Scientist: The surface this nanobody covers is a patch of loops and adjoining helices on an acyl carrier protein from Nannocystis.

The target sequence is: MKSAAEIRDWMVDYLANNLRIERAAIDPSTRLDDYGMQSILAAAMTRDLQDYVGFELPQNIAARHPTIDALAQALADPSLQT

The starting binder is: EVQLQASGGGLVQAGGSLRLSCAASGSVASIVISAWYRQSPGKERELVAKSEPDGITYADSVKGRFTISNDAAKNTVDLQMNSLKPEDTAVYYCNALILYPYGPGKKLKNVWGQGTQVTVSS

Modelled complex:
Amino acid sequence: MKSAAEIRDWMVDYLANNLRIERAAIDPSTRLDDYGMQSILAAAMTRDLQDYVGFELPQNIAARHPTIDALAQALADPSLQT
Amino acid sequence: EVQLQASGGGLVQAGGSLRLSCAASGSVASIVISAWYRQSPGKERELVAKSEPDGITYADSVKGRFTISNDAAKNTVDLQMNSLKPEDTAVYYCNALILYPYGPGKKLKNVWGQGTQVTVSS
Repeated sequence: MKSAAEIRDWMVDYLANNLRIERAAIDPSTRLDDYGMQSILAAAMTRDLQDYVGFELPQNIAARHPTIDALAQALADPSLQT
Repeated sequence: EVQLQASGGGLVQAGGSLRLSCAASGSVASIVISAWYRQSPGKERELVAKSEPDGITYADSVKGRFTISNDAAKNTVDLQMNSLKPEDTAVYYCNALILYPYGPGKKLKNVWGQGTQVTVSS
């Protein structure tokens, strides 16, 4: 349903809004681990992302796809909804 | 590069107070999220206090006794610890998500400080 570009933009907007910073400060190609935010994919953001995409996120998907770009691409794959 | 330096630990009697401080070095535009964690021997590192744009979170075991604060002018993150108990004995670590200048813009970086030992004697 959601495209990779839509999911990427959603995550960038989510982070910029919650951190109260400009969108340009968020680099979708940087590893989420390099931000070191234990809360980037914390329960609240994960729940909101699941609501946005319409399915539960596979376990450890952020570990396997550790940038916003890679995660958005992975979540846009229809096979993940099975 | 941005670094965090933690200080203020030491030995204190039960019921006493300590103030931990964590200073950011290098170019810092702002501290976006700050936190203090602690780790006792044989235990996992646990969150003690976290300051986010939406508010402050404390572990239940420290509520009412500990206070996290930032000083934007000094680029420091402090943890005031009052009414200390022997179970507060741990190595304390500061952590911050920092917005720093990068080219004509700004970027985020998560940084950890080195641990500082707090020992509370009975």

Colleague: All structures and binding effects here are computed, not measured. Numbering runs sequentially along each chain, without an antibody scheme.

Scientist: What happens to the binder with alanine in place of Asp54 and arginine in place of Lys106?

Colleague: Asp54, in CDR2, forms a salt bridge with target Arg20, while Lys106, in CDR3, only grazes target Glu22, Ala24 and Ala25. The modelled interface improves greatly, making this mutant the current lead. The binder shifts: Ala54 rests against target Ile40, Arg106 pairs with target Glu22, and binder Lys50 and Glu52 reach target Ser39, though some other contacts go. Both new side chains suit their partners, but neither mutation can take sole credit.

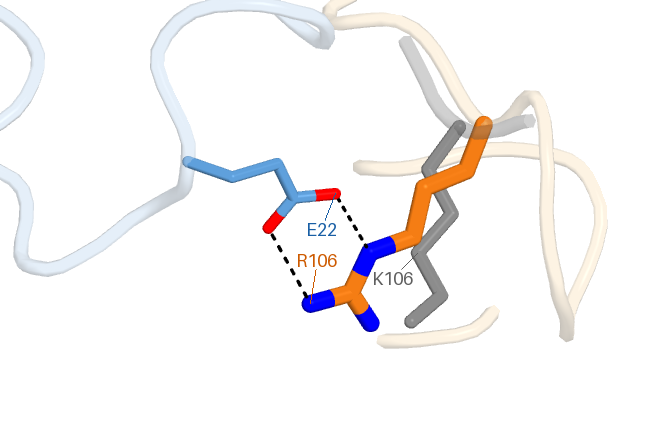
Arginine in place of Lys106 is shown with target Glu22, the old side chain gray, the new orange and the target blue. Dashes in these pictures mark polar contacts in a single prediction; only those that persist from model to model count as bonds in the text.

Scientist: How about isoleucine in place of Glu52, with glutamate in place of Gly55?

Colleague: In CDR2, Glu52 hydrogen-bonds to target Ser39 and the backbone of Ile40 and Leu41; Gly55 just brushes that isoleucine. The pair is predicted to diminish binding. Ile52 finds no lasting contact, Glu55 stays marginal, and binder Ala54 leaves target Ile40. Losing the hydrogen bonds is a plausible cause, though the mutations are not separated.

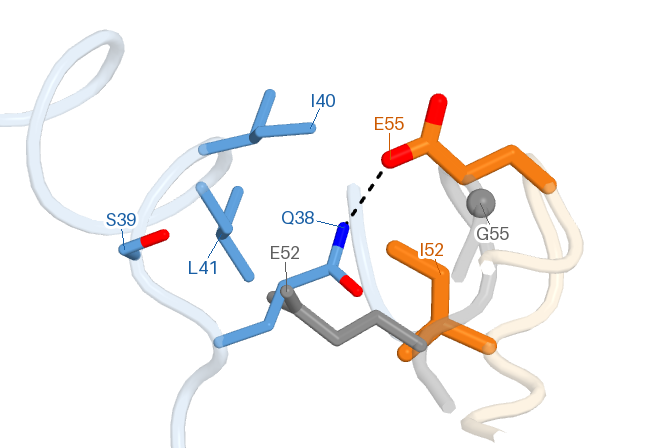
Isoleucine in place of Glu52 and glutamate in place of Gly55 appear with target Gln38 through Leu41.

Scientist: And methionine in place of Val32?

Colleague: This CDR1 valine lies against target Leu19. The modelled interface improves, and the mutant becomes the current lead. Met32 keeps that partner, while binder Ile33 and Pro53 lose it. Binder Arg45 gains a salt bridge to target Asp34, and binder Lys50 a hydrogen bond to target Tyr35's backbone. A longer, flexible side chain may let the binder settle differently.

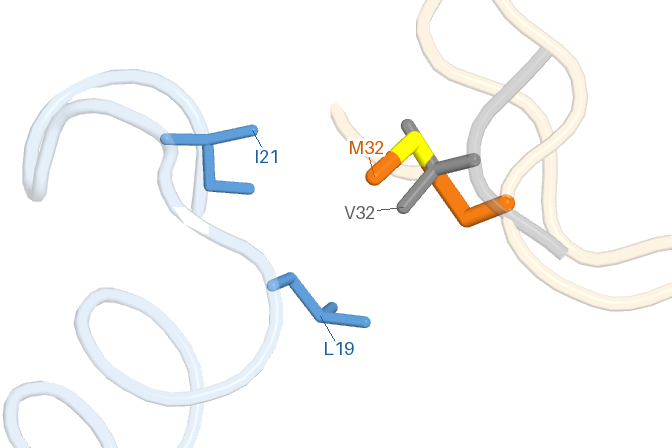
Methionine in place of Val32 is drawn with target Leu19 and Ile21.

Scientist: What does phenylalanine in place of Leu108 do?

Colleague: Leu108, in CDR3, touches target Ile21 and shares a backbone hydrogen bond with target Ala25. The mutation is predicted to diminish binding sharply. No reliable bound arrangement emerges, so a poor fit for the ring is only a guess.

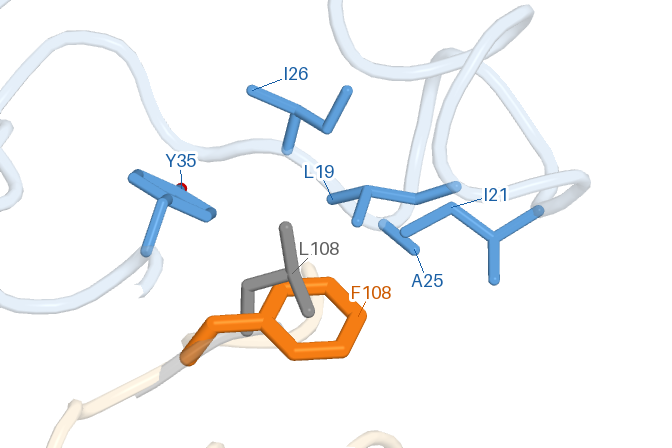
Phenylalanine in place of Leu108 appears with target Leu19, Ile21, Ala25, Ile26 and Tyr35.

Scientist: What about tyrosine in place of Pro101?

Colleague: This CDR3 proline has no consistent target contact. The modelled interface is essentially unchanged, so proline stays. Tyrosine finds no partner either, which probably explains the indifference. Target Asp34 merely trades binder Arg45 for Asn110.

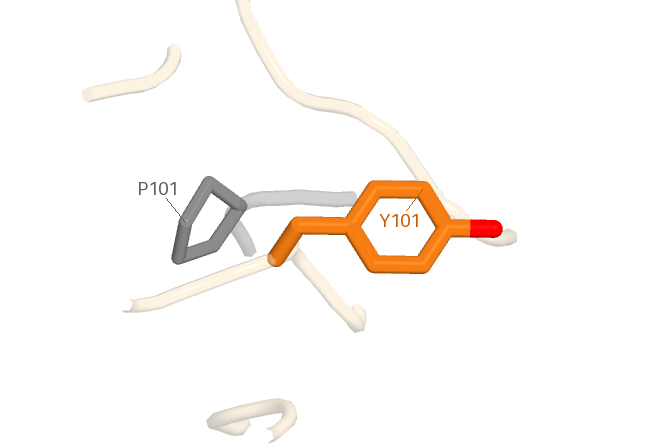
Tyrosine in place of Pro101 is shown with no target residue near enough to draw.

Scientist: And arginine in place of Lys107?

Colleague: Lys107, in CDR3, hydrogen-bonds to target Ala24's backbone and leans on target Ala25. Here the modelled interface deteriorates badly. Arginine hardly reaches either alanine, and binder Arg45 and Lys50 lose polar contacts. The charge is the same, so the broader tip may be what fits poorly.

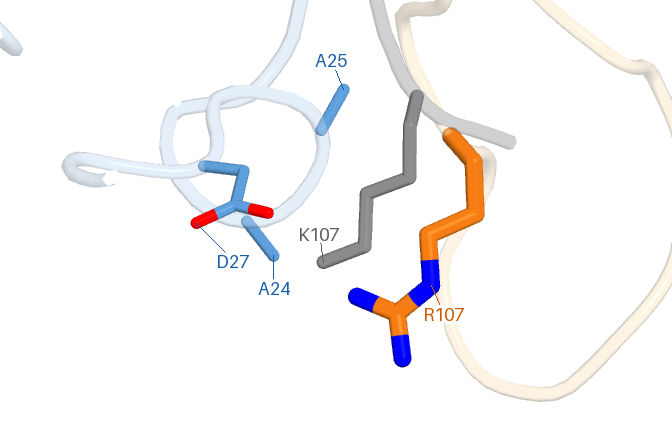
Arginine in place of Lys107 is drawn with target Ala24, Ala25 and Asp27.

Scientist: How does tyrosine in place of Arg106 fare?

Colleague: Arg106 makes the salt bridge to target Glu22. Replacing it is predicted to diminish binding greatly. The binder cannot be placed with confidence, plausibly because neutral tyrosine cannot supply the charge pairing.

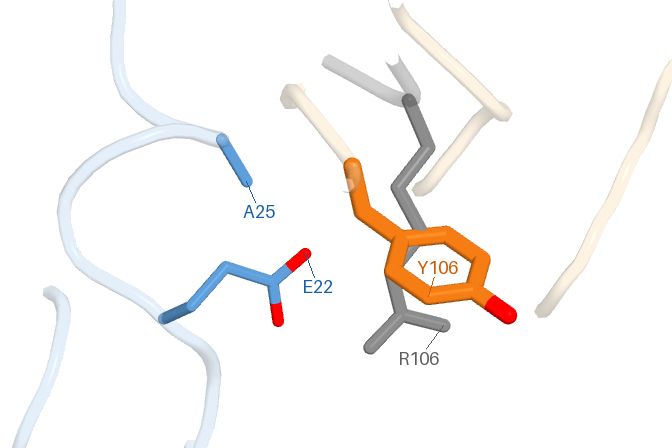
Tyrosine in place of Arg106 is overlaid on the current lead's pose, with target Glu22 and Ala25.

Scientist: What about methionine in place of Leu108?

Colleague: Leucine still sits by target Ile21 and Ala25. With methionine, the modelled interface deteriorates severely, leaving no trustworthy pose. Since phenylalanine does likewise, hydrophobicity alone seems insufficient, and leucine's branched shape may matter.

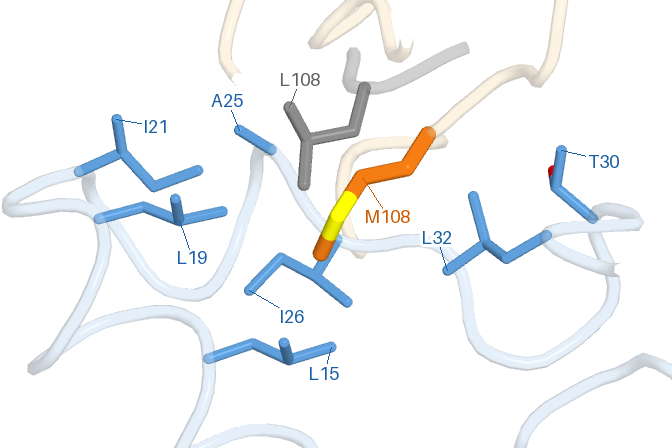
Methionine in place of Leu108 is overlaid on the current lead's pose, with target residues including Leu19, Ile21 and Ala25.

Scientist: Suppose isoleucine in place of Leu99 accompanies tyrosine in place of Arg106?

Colleague: These CDR3 residues meet target Ile21 and Glu22, respectively. Together the mutations are predicted to diminish binding steeply, and no dependable complex results. Tyrosine does that alone, so isoleucine's effect is unknown.

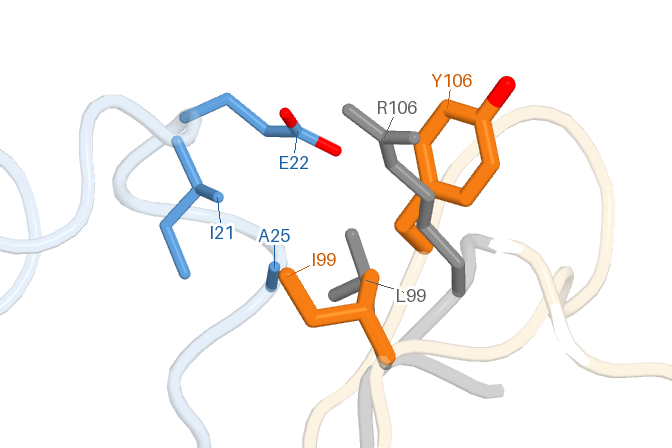
Isoleucine in place of Leu99 and tyrosine in place of Arg106 are overlaid on the current lead's pose, with target Ile21, Glu22 and Ala25.

Scientist: And valine in place of Arg106, with leucine in place of Asn110?

Colleague: Arg106 pairs with target Glu22; Asn110, also in CDR3, hydrogen-bonds to target Asp33's backbone and touches target Tyr35. The modelled interface deteriorates greatly, and the binder's placement becomes uncertain. Neither nonpolar side chain can reproduce those polar bonds, so either could be responsible.

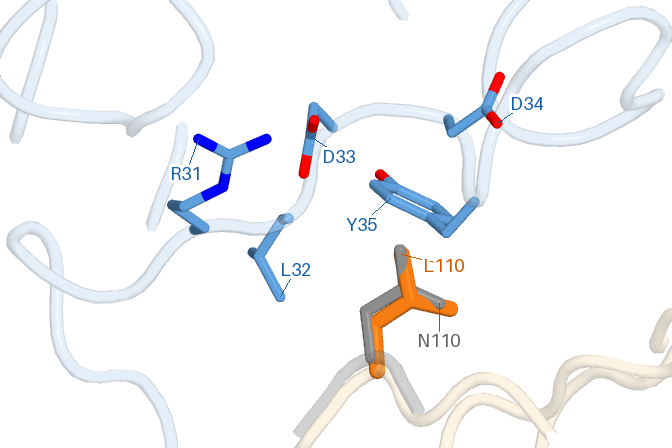
Leucine in place of Asn110 is overlaid on the current lead's pose, with target Arg31 through Tyr35.

Scientist: What does threonine in place of Lys50 do?

Colleague: This CDR2 lysine hydrogen-bonds to the backbone of target Tyr35 and Met37 and touches target Ser39. Threonine is predicted to boost binding, and joins the current lead. It only skims target Gln38, while binder Ile33 gains contact with target Leu41. The contacts do not clearly explain the gain; perhaps burying lysine's charge costs more than its bonds repay.

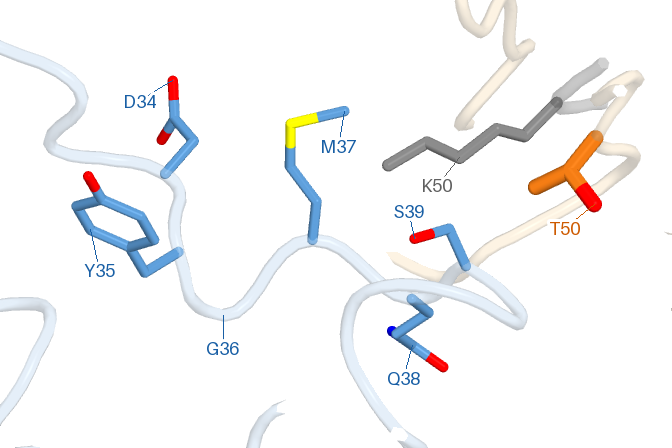
Threonine in place of Lys50 appears with target Asp34 through Ser39.

Scientist: How about arginine in place of Asn110?

Colleague: Asn110 now rests on target Leu32. The modelled interface deteriorates. Yet arginine hydrogen-bonds to target Asp33's backbone and touches target Asp34, and binder Tyr37 gains a hydrogen bond to target Gln38, so the contacts leave the decline unexplained.

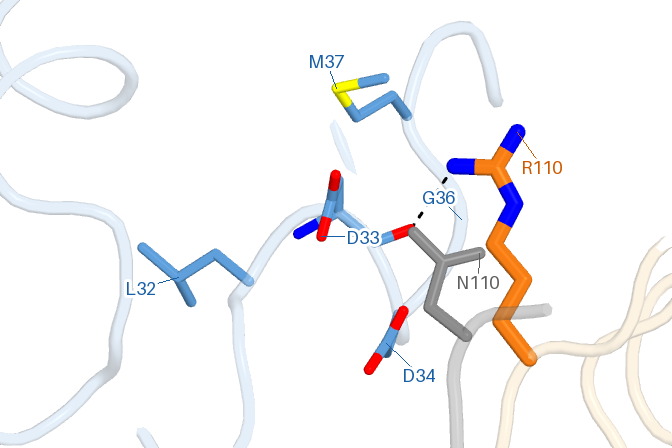
Arginine in place of Asn110 is drawn with target residues including Leu32, Asp33 and Asp34.

Scientist: And tryptophan in place of Leu108?

Colleague: Leucine now nestles against target Leu19 and Ile21, with its backbone bond to target Ala25. Tryptophan is predicted to diminish binding. It keeps that bond and reaches further, to target residues including Leu15, Ile26 and Ile68, but leaves Ile21, while binder Ile33 loses target Leu41. Leucine's fit seems to matter more than extra contact.

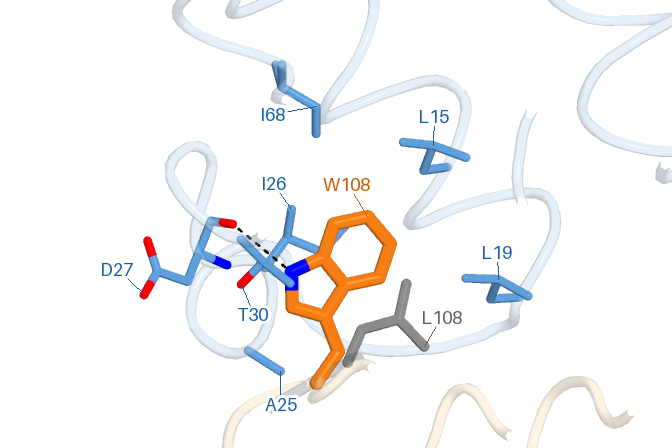
Tryptophan in place of Leu108 appears with target residues including Leu15, Leu19, Ile26 and Ile68.

Scientist: With Thr50 in the binder, what does arginine in place of Lys107 do?

Colleague: Lysine still holds target Ala24 and Ala25, and again the modelled interface deteriorates sharply. The binder shifts, and arginine keeps no stable contact. The repeat suggests a preference for lysine's slimmer shape.

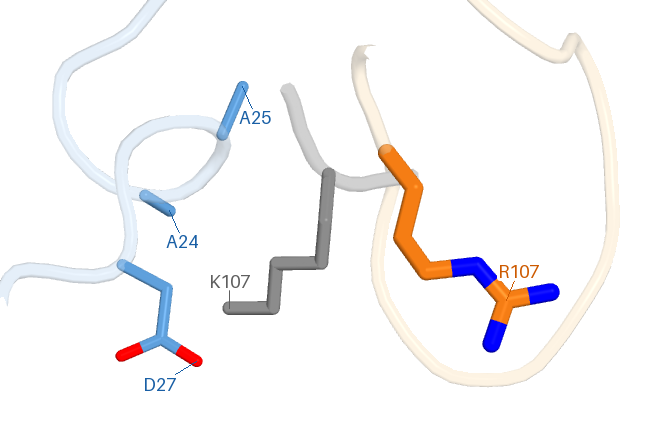
Arginine in place of Lys107 is shown with target Ala24, Ala25 and Asp27.

Scientist: What about glutamine in place of Glu52?

Colleague: Glu52 lies against target Ser39 and Ile40, hydrogen-bonding to the backbone of Ile40 and Leu41. Glutamine is predicted to diminish binding greatly. It scarcely meets target Ile40, and binder Leu47 and Ala54 lose their contacts. Those target backbone groups sit at the start of a helix, where a negative carboxylate probably suits them better than a neutral amide.

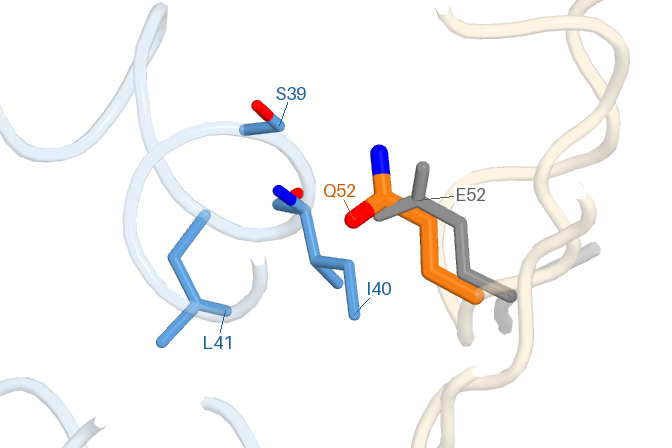
Glutamine in place of Glu52 is drawn with target Ser39, Ile40 and Leu41.

Scientist: And tryptophan in place of Lys109?

Colleague: This CDR3 lysine has no regular partner on the target. The modelled interface deteriorates severely. Tryptophan gains contact with target Thr30, which does not account for the decline.

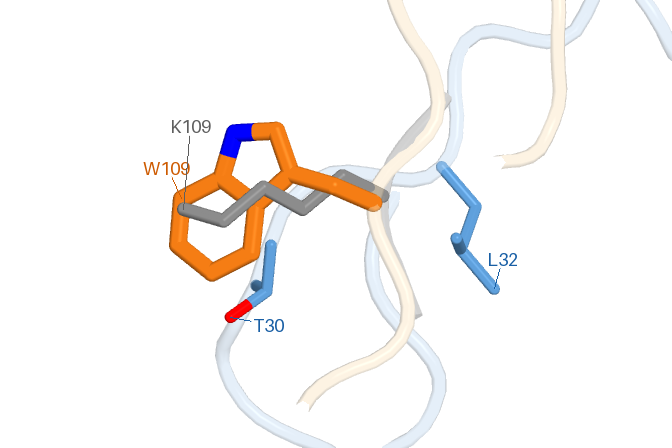
Tryptophan in place of Lys109 appears with target Thr30 and Leu32.

Scientist: Which design comes out best overall?

Colleague: The one with methionine in place of Val32, threonine in place of Lys50, alanine in place of Asp54 and arginine in place of Lys106. Its modelled interface improves greatly on the start and is predicted with confidence.

Its sequence is: EVQLQASGGGLVQAGGSLRLSCAASGSVASIMISAWYRQSPGKERELVATSEPAGITYADSVKGRFTISNDAAKNTVDLQMNSLKPEDTAVYYCNALILYPYGPGRKLKNVWGQGTQVTVSS

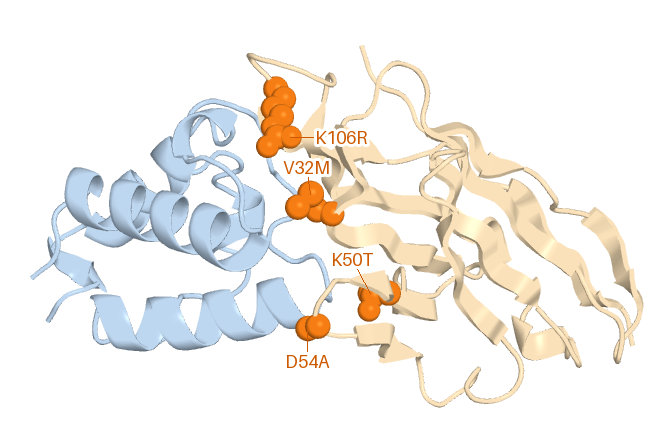
The whole final complex shows the target pale blue, the binder pale orange and side chains differing from the start as orange spheres.

Scientist: So what does this target want from a binder?

Colleague: The predictions favor precise polar anchors: glutamate at binder position 52 for the backbone of target Ile40 and Leu41, arginine at 106 for target Glu22, and lysine at 107 for target Ala24's backbone. They also favor well-fitted hydrophobic cover, with binder Met32, Leu99 and Leu108 over target Leu19 and Ile21, and binder Ala54 and Ile33 on target Ile40 and Leu41. At binder position 50, small, neutral threonine is preferred to lysine.

They disfavor replacing those anchors, even conservatively with glutamine at 52 or arginine at 107. They also argue against aromatic residues or methionine at 108, tryptophan at 109 and arginine at 110. On this surface, matching shape and charge appears to count for more than adding contacts.